# Side-chain replacements in a nanobody against acetolactate synthase small subunit

The target is a bacterial acetolactate synthase small subunit.

Target sequence: MKHTISALVKNRPGVLAESSTAFHNNSINITSISCGETENMEVSRMVICAEGSDEDIAKVTKDLQAMDFVIKLDDLARKEFVDRELVLIKVDVNKDSMSQIMQIFEVFRADVVGMGQKTITVELSGDQERVEGLIKILHPFGIKSMCRTGMIALKRGDE

Starting nanobody, numbered sequentially along its chain: EVQLVESGGGLVQPGGSLTLSCAASGFSVSDSSMAWYRQAPGKKRELVAGILEDGLTLYADSVKGRFTISRDNAKNSVYLQMNSLRAEDTAVYYCAAWVIDSGPYKRARRYWGQGTLVTVSS

This is the structural model for those sequences.
């Protein structure tokens, strides 16, 4: 019941607030959101990941499509797309775990971007499966903190 | 200004040894995590060895047992002792440090040296 919604929107004040209200009014939790300008500075793309029934998500997309700033709306769950997310993960390390953690980083090709007193911070840019896989595998070692950009996505092909 | 200057690279035969040095300025190596990376032609730069602020060390699997990272606070330097060198160890080796900058955001930035070439060939 996860949905990935891609919206092209006018780049004006209030768009994010009004868009999120549609999810709130339908009691749908947003699990991630990304927003940024496109190749056209007057247009932004929002990629919103939400959990809900297909019926409830259809209500949200109907409400979003009715808004005057929405140029185009796609539910990518039914389309082929390319996705990426950047994550920073600060992992607890000690003498007993260090070798296993380093092997995990090498398998995922995660880049060590920070070393603290008892932690290592890694960076990964990958699709949803790869990012979730790294998080899951690192969880037993202790994740001190984590920061995620949220998914960005584009349809495959010429669109 | 933070600077890292590597030295000690060169040509060595398989099975040989080299010691790389990284002289740091603009910060104290005792207060920072330090690392060695390497980049072979056509490949991504990869972590080789690291030493955290508390002295805990880490190594890539490919070098574990052959390479040793160490720190000399009096000389403000970090070393990589490389033993039992193999052809696949041929790369440019870079020193790296994670240093809190003095800007308004106090960012922990990763700084690089210019690198030193190690060639392992018979």
């Amino acid at each position: 019941m996860k949905h990935t919604i891609s919206a092209l929107v006018k780049n004006r004040p209030g768009v994010l607030a009004e868009s999120s209200t549609a999810f709130h009014n339908n009691s749908i939790n947003i699990t991630s959101i990304s927003c940024g300008e496109t190749e056209n500075m007057e247009v932004s793309r929002m990629v919103i990941c939400a959990e809900g029934s297909d019926e409830d998500i259809a209500k949200v997309t109907k409400d979003l499509q009715a808004m005057d700033f929405v140029i185009k709306l796609d539910d990518l769950a039914r389309k082929e797309f390319v996705d990426r997310e950047l994550v920073l993960i600060k992992v607890d390390v000690n003498k007993d775990s260090m070798s296993q953690i380093m092997q995990i980083f090498e398998v995922f090709r995660a880049d060590v971007v920070g070393m603290g007193q008892k932690t290592i911070t890694v960076e990964l840019s990958g699709d949803q499966e790869r990012v979730e896989g790294l998080i899951k595998i690192l969880h037993p070692f202790g994740i001190k903190s984590m920061c995620r950009t949220g998914m960005i996505a584009l349809k495959r092909g010429d669109e | 200004e933070v600077q890292l200057v590597e030295s000690g690279g060169g040509l060595v035969q398989p099975g040989g040894s080299l010691t790389l040095s990284c002289a740091a300025s603009g910060f104290s190596v005792s207060d920072s995590s330090m690392a060695w990376y390497r980049q072979a032609p056509g490949k991504k730069r990869e972590l080789v060895a690291g030493i955290l602020e508390d002295g805990l060390t880490l190594y890539a699997d490919s070098v574990k047992g052959r390479f040793t990272i160490s720190r000399d606070n009096a000389k403000n330097s970090v070393y990589l002792q490389m033993n039992s060198l193999r052809a696949e160890d041929t790369a440019v080796y870079y020193c790296a440090a994670w240093v809190i900058d003095s800007g308004p955001y106090k960012r922990a930035r990763r700084y690089w040296g210019q690198g030193t070439l190690v060639t392992v060939s018979s």

All structures and effects on binding here are computed, not measured, and may be mistaken.

## Trial 1: T57W and R110N

With T57W and R110N, predicted binding is reduced relative to the starting design, which serves as the reference until a variant beats it. The binder's Arg110, in CDR3, forms a salt bridge with target Asp111 and a hydrogen bond to the backbone of target Val112. Asparagine is shorter and uncharged, so it cannot make that bridge. In CDR2, bulky tryptophan replaces Thr57, which only grazes target Met98. The variant has no reliable modelled placement, and either replacement could be responsible.

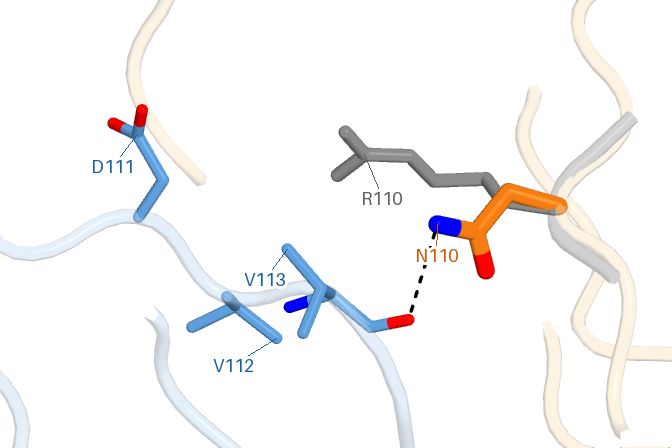
R110N near target Asp111, Val112 and Val113, with the old side chain gray, the new one orange and target residues blue. Only one of the repeated predictions is pictured each time, with dashes for its possible hydrogen bonds; the text follows the consensus of the predictions, so the two can differ.

## Trial 2: E53Y and L58F

The CDR2 pair E53Y and L58F comes out behind in the prediction. In the reference, binder Glu53 rests against target Gln117, while binder Leu58 sits among the target's hydrophobic Met98, Met102, Met115 and Ile120. Phenylalanine keeps the nonpolar character, but its rigid ring may fit this patch poorly. That is only an inference, since the new contacts are uncertain and Tyr53 adds bulk too.

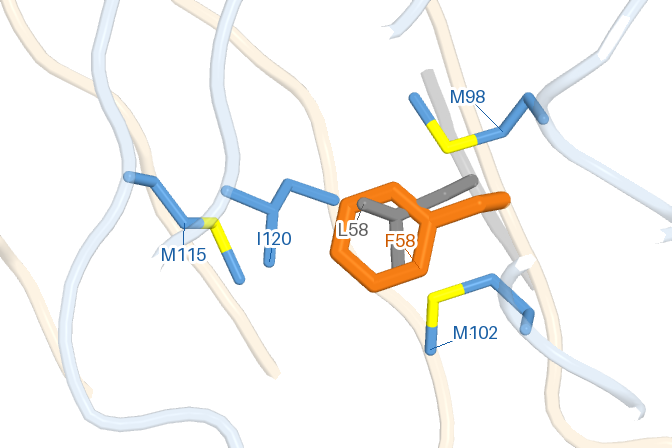
L58F among target Met98, Met102, Met115 and Ile120.

## Trial 3: L56T and R110W

Combining L56T with R110W reduces predicted binding. Leu56, in CDR2, lies against target Val93, Asn94, Lys95 and Met98, and threonine offers less nonpolar surface to cover them. Tryptophan at binder position 110 has no charge to pair with target Asp111. Both losses are plausible causes, though the variant's position on the target is too uncertain to check.

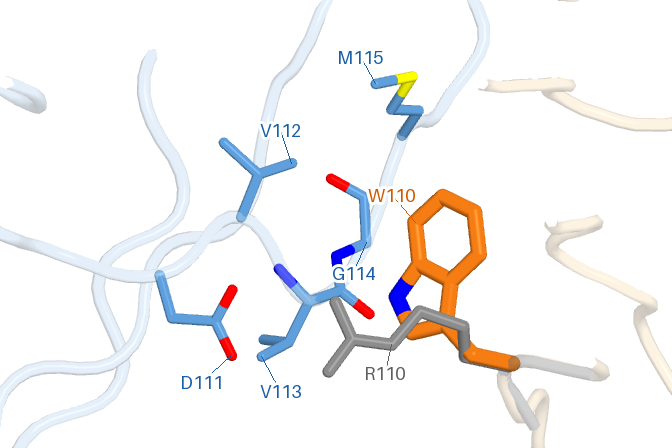
R110W, laid onto the reference's pose, beside target Asp111 through Met115.

## Trial 4: S33M and R110K

Predicted binding is reduced when S33M accompanies R110K. Ser33, in CDR1, touches target Met115 and hydrogen-bonds to its backbone; methionine lacks the hydroxyl and needs more room. Lysine preserves the charge of binder Arg110 but not its flat guanidinium group, which can donate hydrogen bonds in several directions. No dependable complex emerges, and the two effects cannot be separated here.

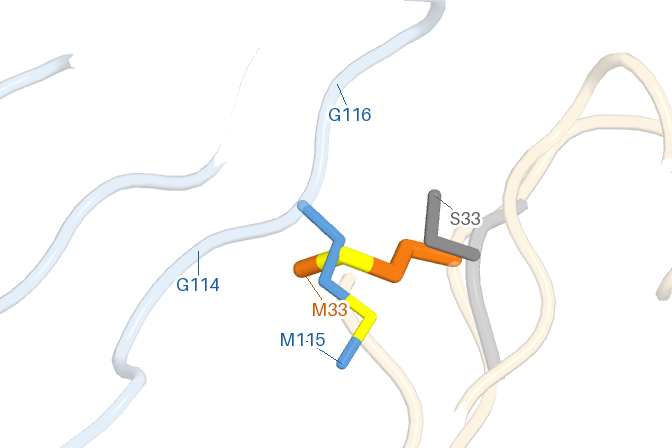
S33M, superimposed on the reference's pose, near target Gly114, Met115 and Gly116.

## Trial 5: M34F and L56D

M34F with L56D falls behind in the prediction, so the starting design remains the reference. Met34, in CDR1, has only glancing contact with target Met115. Aspartate at binder position 56 puts a charge where leucine meets target Val93 and Met98, which may be costly despite the nearby target Lys95. Phenylalanine might also disturb the nanobody's own packing. Neither new side chain can be placed with confidence.

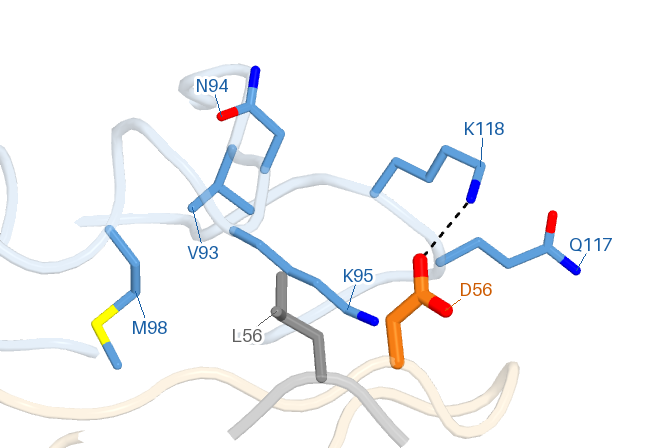
L56D with target Val93, Asn94, Lys95 and Met98 among its neighbors.

## Trial 6: W98F

W98F greatly improves predicted binding and becomes the new reference. Trp98, in CDR3, lies along the target strand from Val112 to Met115 and hydrogen-bonds to the backbone of Val113. Phenylalanine still touches target Val113, Gly114 and Met115 but gives up that bond and the Val112 contact. Binder Leu56 also loses touch with target Val93. These losses do not explain the gain, although a smaller ring may sit more comfortably against the strand.

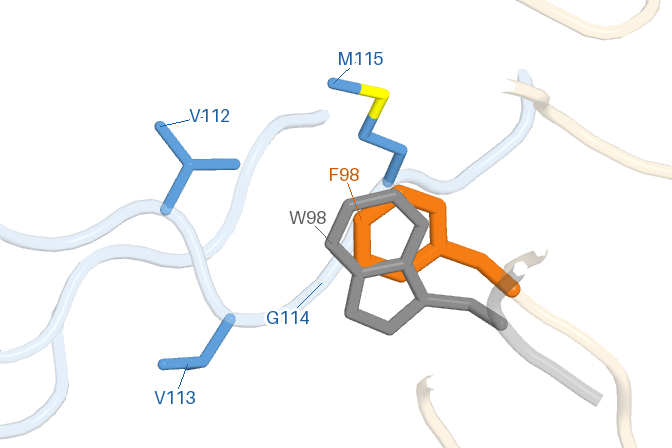
W98F against target Val112, Val113, Gly114 and Met115.

## Trial 7: L52G and Y105G

The variant carrying L52G and Y105G comes out far behind in the prediction. Leu52, in CDR2, presses on target Met115, which glycine hardly reaches. Contacts also disappear between binder Leu47 and target Met115, and between binder Leu56 and target Asn94. Position 105, in CDR3, has no consistent target contact before or after. Lost packing may explain the result, but either glycine could also loosen its loop.

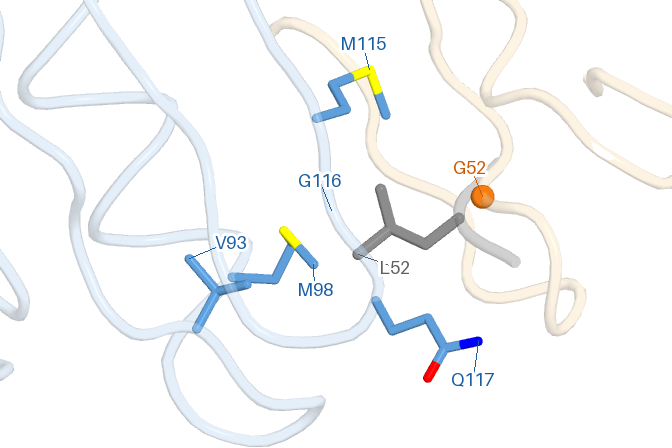
L52G near target Val93, Met98, Met115, Gly116 and Gln117.

## Trial 8: F98W and R110F

Together, F98W and R110F sharply reduce predicted binding. The first restores the tryptophan that fares less well in trial 6. The second removes the arginine that pairs with target Asp111, bonds to the Val112 backbone and, in this reference, leans on Val113. A phenyl ring can supply neither polar interaction. Both replacements probably contribute, though the model settles on no trustworthy arrangement.

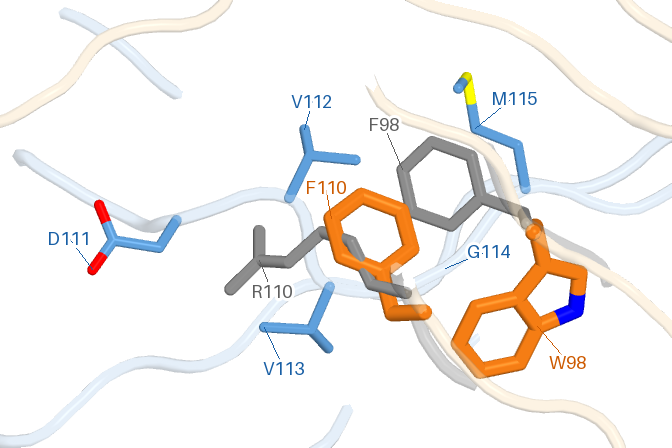
F98W and R110F along target Asp111 through Met115.

## Trial 9: R110K

On its own, R110K leaves predicted binding greatly reduced. Binder Arg110 engages target Asp111, Val112 and Val113, whereas the lysine variant cannot be placed reliably on the target. Because nothing else is replaced, positive charge alone appears insufficient here. Arginine's reach and branched tip probably let it hold a carboxylate and a backbone carbonyl at once.

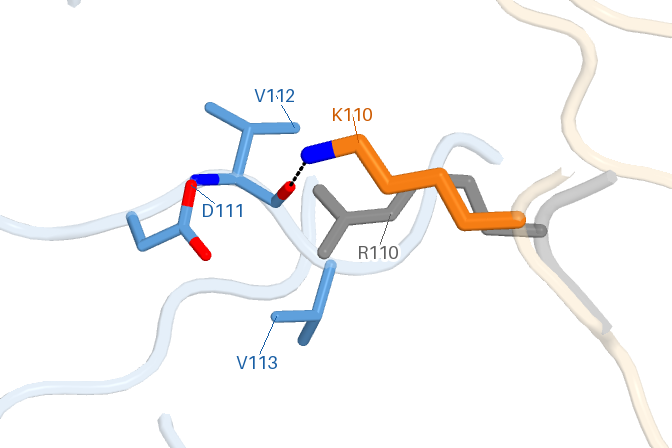
R110K beside target Asp111, Val112 and Val113.

## Trial 10: S33G and A108E

S33G with A108E comes out ahead in the prediction, and both are carried forward. Ala108, in CDR3, has no lasting target contact, but glutamate reaches target Gly114 and hydrogen-bonds to the backbone of Met115. Glycine at binder position 33 largely gives up serine's contact with that methionine.

The surroundings shift as well. Binder Leu56 and Phe98 regain target Val93 and Val112, respectively, while binder Leu47 and Leu58 leave target Met115 and binder Arg110 leaves target Val113. The new backbone bond may drive the gain, perhaps with glycine making room, but neither replacement is tested alone.

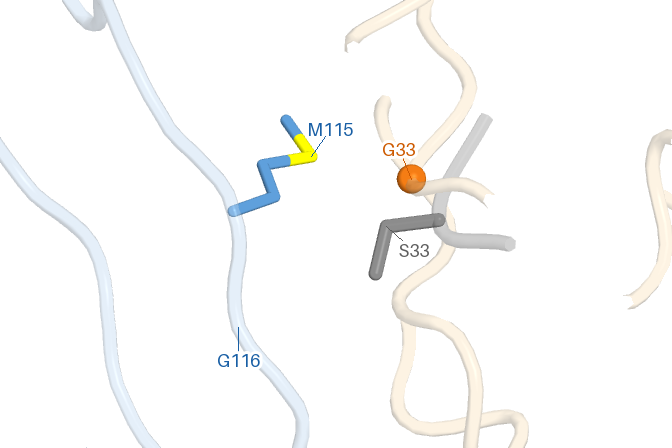
S33G next to target Met115 and Gly116.

## Trial 11: D54S and F98Y

Predicted binding is improved by D54S and F98Y, and this variant becomes the reference. Asp54, in CDR2, only brushes target Gln117 and Lys118, whereas serine settles against Gln117 and hydrogen-bonds to its backbone. Binder Tyr98 keeps phenylalanine's contacts and adds a hydrogen bond to the backbone of target Val112. Binder Leu52 also reaches target Ile120. Both replacements supply a hydroxyl near accessible target backbone, so either or both could account for the improvement.

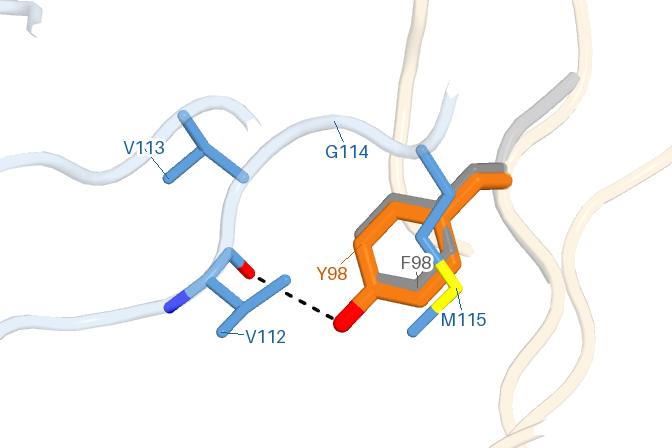
F98Y against target Val112, Val113, Gly114 and Met115.

## Trial 12: E53P and R110Y

The prediction puts E53P with R110Y behind the reference. Proline touches target Gly116 and Gln117 but cannot keep the hydrogen bond that binder Glu53 now makes to Gln117. Binder Tyr110 finds no stable partner, so arginine's salt bridge and backbone bond are gone. Binder Leu47, Tyr98 and Glu108 lose some packing too. The result fits the apparent need for arginine, although proline may share the blame.

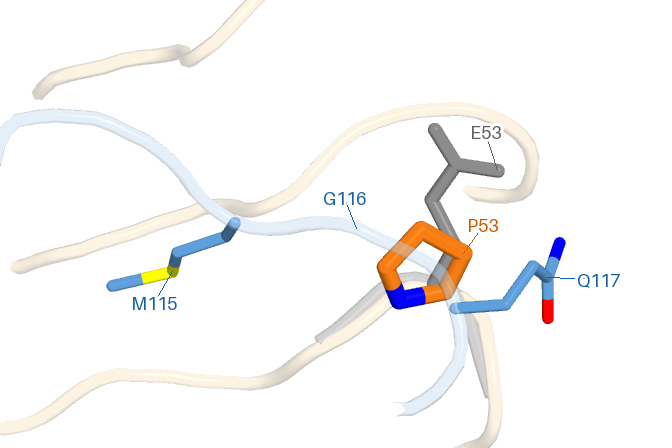
E53P near target Met115, Gly116 and Gln117.

## Trial 13: E53T and Y98V

Pairing E53T with Y98V reduces predicted binding. Threonine loses glutamate's hydrogen bond to target Gln117 and scarcely reaches that loop. Valine touches only target Gly114, where tyrosine spans Val112 to Met115. Binder Glu108 also loses its hold on the strand, and a bond gained between framework Tyr37 and the backbone of target Val112 does not compensate. Valine seems too short for this surface, though its effect is entangled with threonine's.

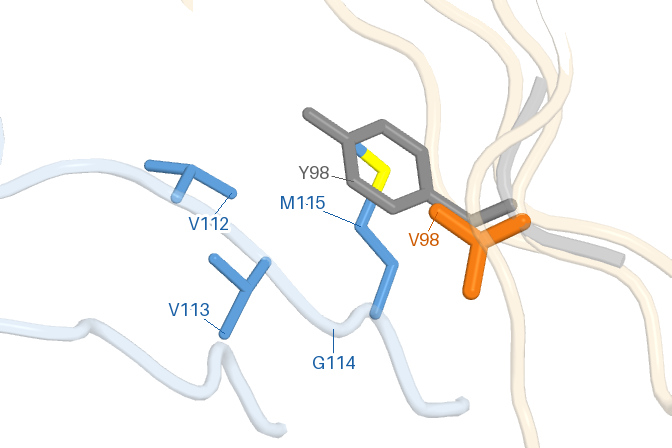
Y98V beside target Val112, Val113, Gly114 and Met115.

## Trial 14: M34V

M34V leaves predicted binding essentially unchanged and is not kept. Whether methionine or valine, this CDR1 residue makes only marginal contact with target Met115. Binder Leu56 picks up target Lys118 without evident benefit. The side chain at position 34 seems to contribute little directly to the interface.

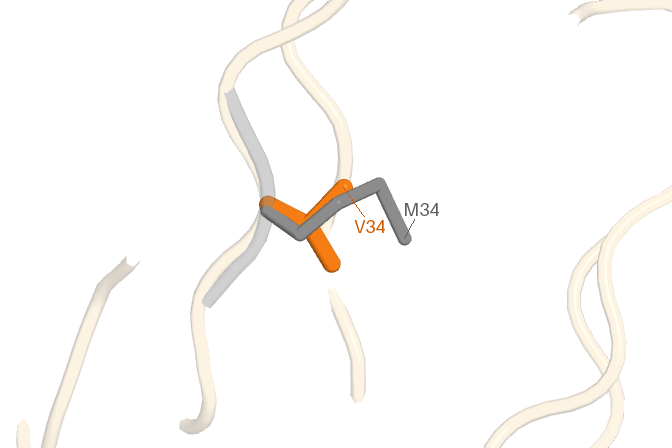
M34V, with no target residue close enough to be drawn.

## Trial 15: L52M

With L52M, the prediction is about level, and the reference keeps leucine. Binder Leu52 contacts target Met115 and Ile120. The more flexible methionine retains Ile120 and trades Met115 for target Val93, Lys118 and Thr119, while binder Tyr37 gains a bond to the backbone of target Val112. Either hydrophobic side chain appears adequate, and touching more residues brings no clear advantage.

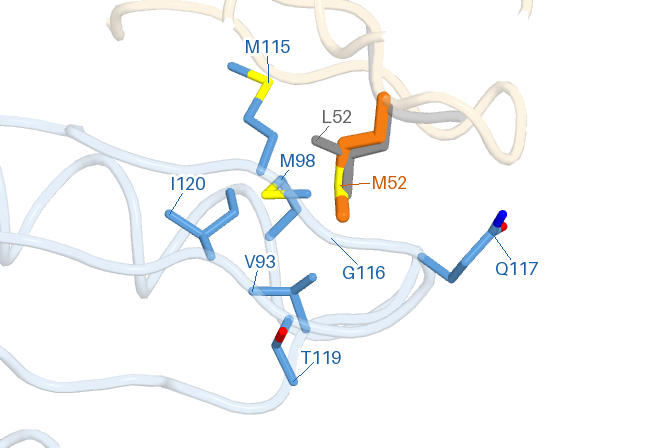
L52M with target Val93, Met115, Thr119 and Ile120 among its neighbors.

## Trial 16: S28A

Predicted binding is effectively unchanged by S28A, so the reference stands. Neither serine nor alanine at this CDR1 position stays in contact with the target, which probably explains why removing the hydroxyl matters so little.

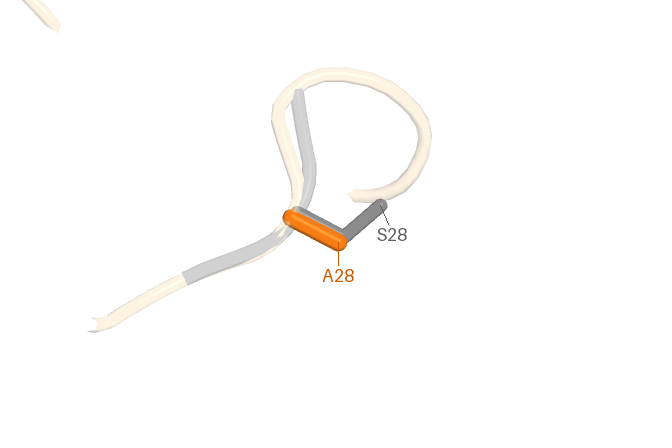
S28A, with no target residue near enough to show.

## Trial 17: L52G

L52G alone comes out behind in the prediction and is dropped. Binder Leu52 covers target Met115 and Ile120, while glycine loses Ile120 and only skims Met115. Taken with the tolerance for methionine, this suggests that the position needs hydrophobic bulk more than one exact shape.

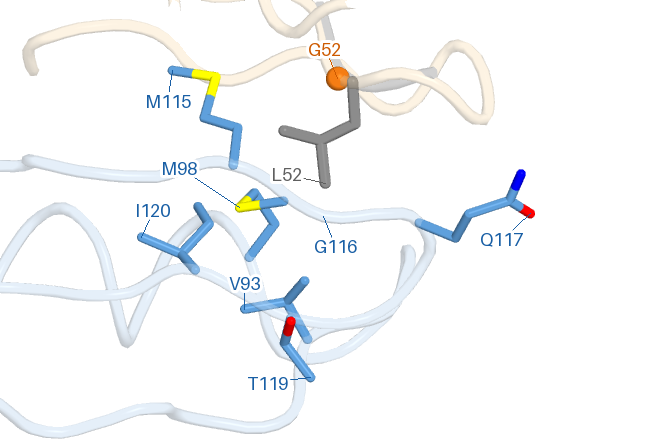
L52G facing target residues that include Met98, Met115 and Ile120.

## The resulting design

The best design is the variant from trial 11, which carries S33G, D54S, W98Y and A108E relative to the start. Its predicted binding is greatly improved over the starting design, and its interface is modelled with confidence.

Final sequence: EVQLVESGGGLVQPGGSLTLSCAASGFSVSDSGMAWYRQAPGKKRELVAGILESGLTLYADSVKGRFTISRDNAKNSVYLQMNSLRAEDTAVYYCAAYVIDSGPYKRERRYWGQGTLVTVSS

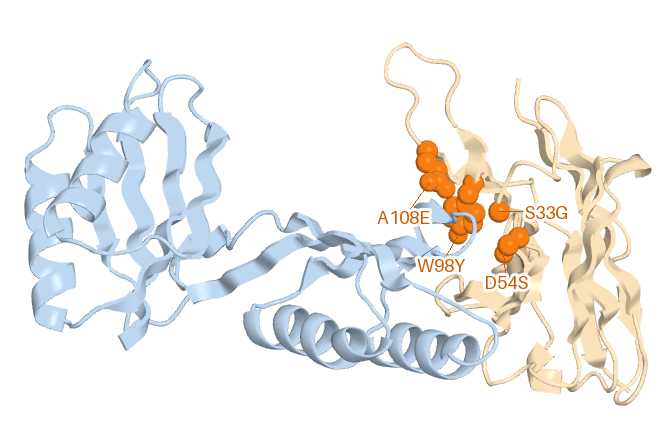
The whole final complex, with the target pale blue, the binder pale orange and side chains that differ from the start as orange spheres.

## What this target wants from a binder

The predictions favor a binder that engages the target strand from Asp111 to Met115, largely through its backbone. In CDR3, that means arginine at 110 for target Asp111 and Val112, and a single aromatic ring at 98, where tyrosine adds a backbone bond. Binder Glu108 and Ser54 bond to the backbone of target Met115 and Gln117, respectively. Their support comes from paired replacements, Glu108 with Gly33 and Ser54 with Tyr98.

Beside the strand, the favored design uses binder Leu47, Leu52, Leu56 and Leu58 to cover a nonpolar surface that includes target Val93, Met98, Met102, Met115 and Ile120. Methionine serves about equally well at 52. Binder Glu53 hydrogen-bonds to target Gln117, and framework Asp61 and Lys64 to target Gln103 and Ser99, although no trial tests the framework positions.

The predictions argue most directly against lysine at binder position 110, tryptophan at 98 and glycine at 52. Paired replacements also caution against other substitutes for Arg110, valine at 98, short polar residues at 56, added bulk at 33, 57 or 58, and the loss of Glu53.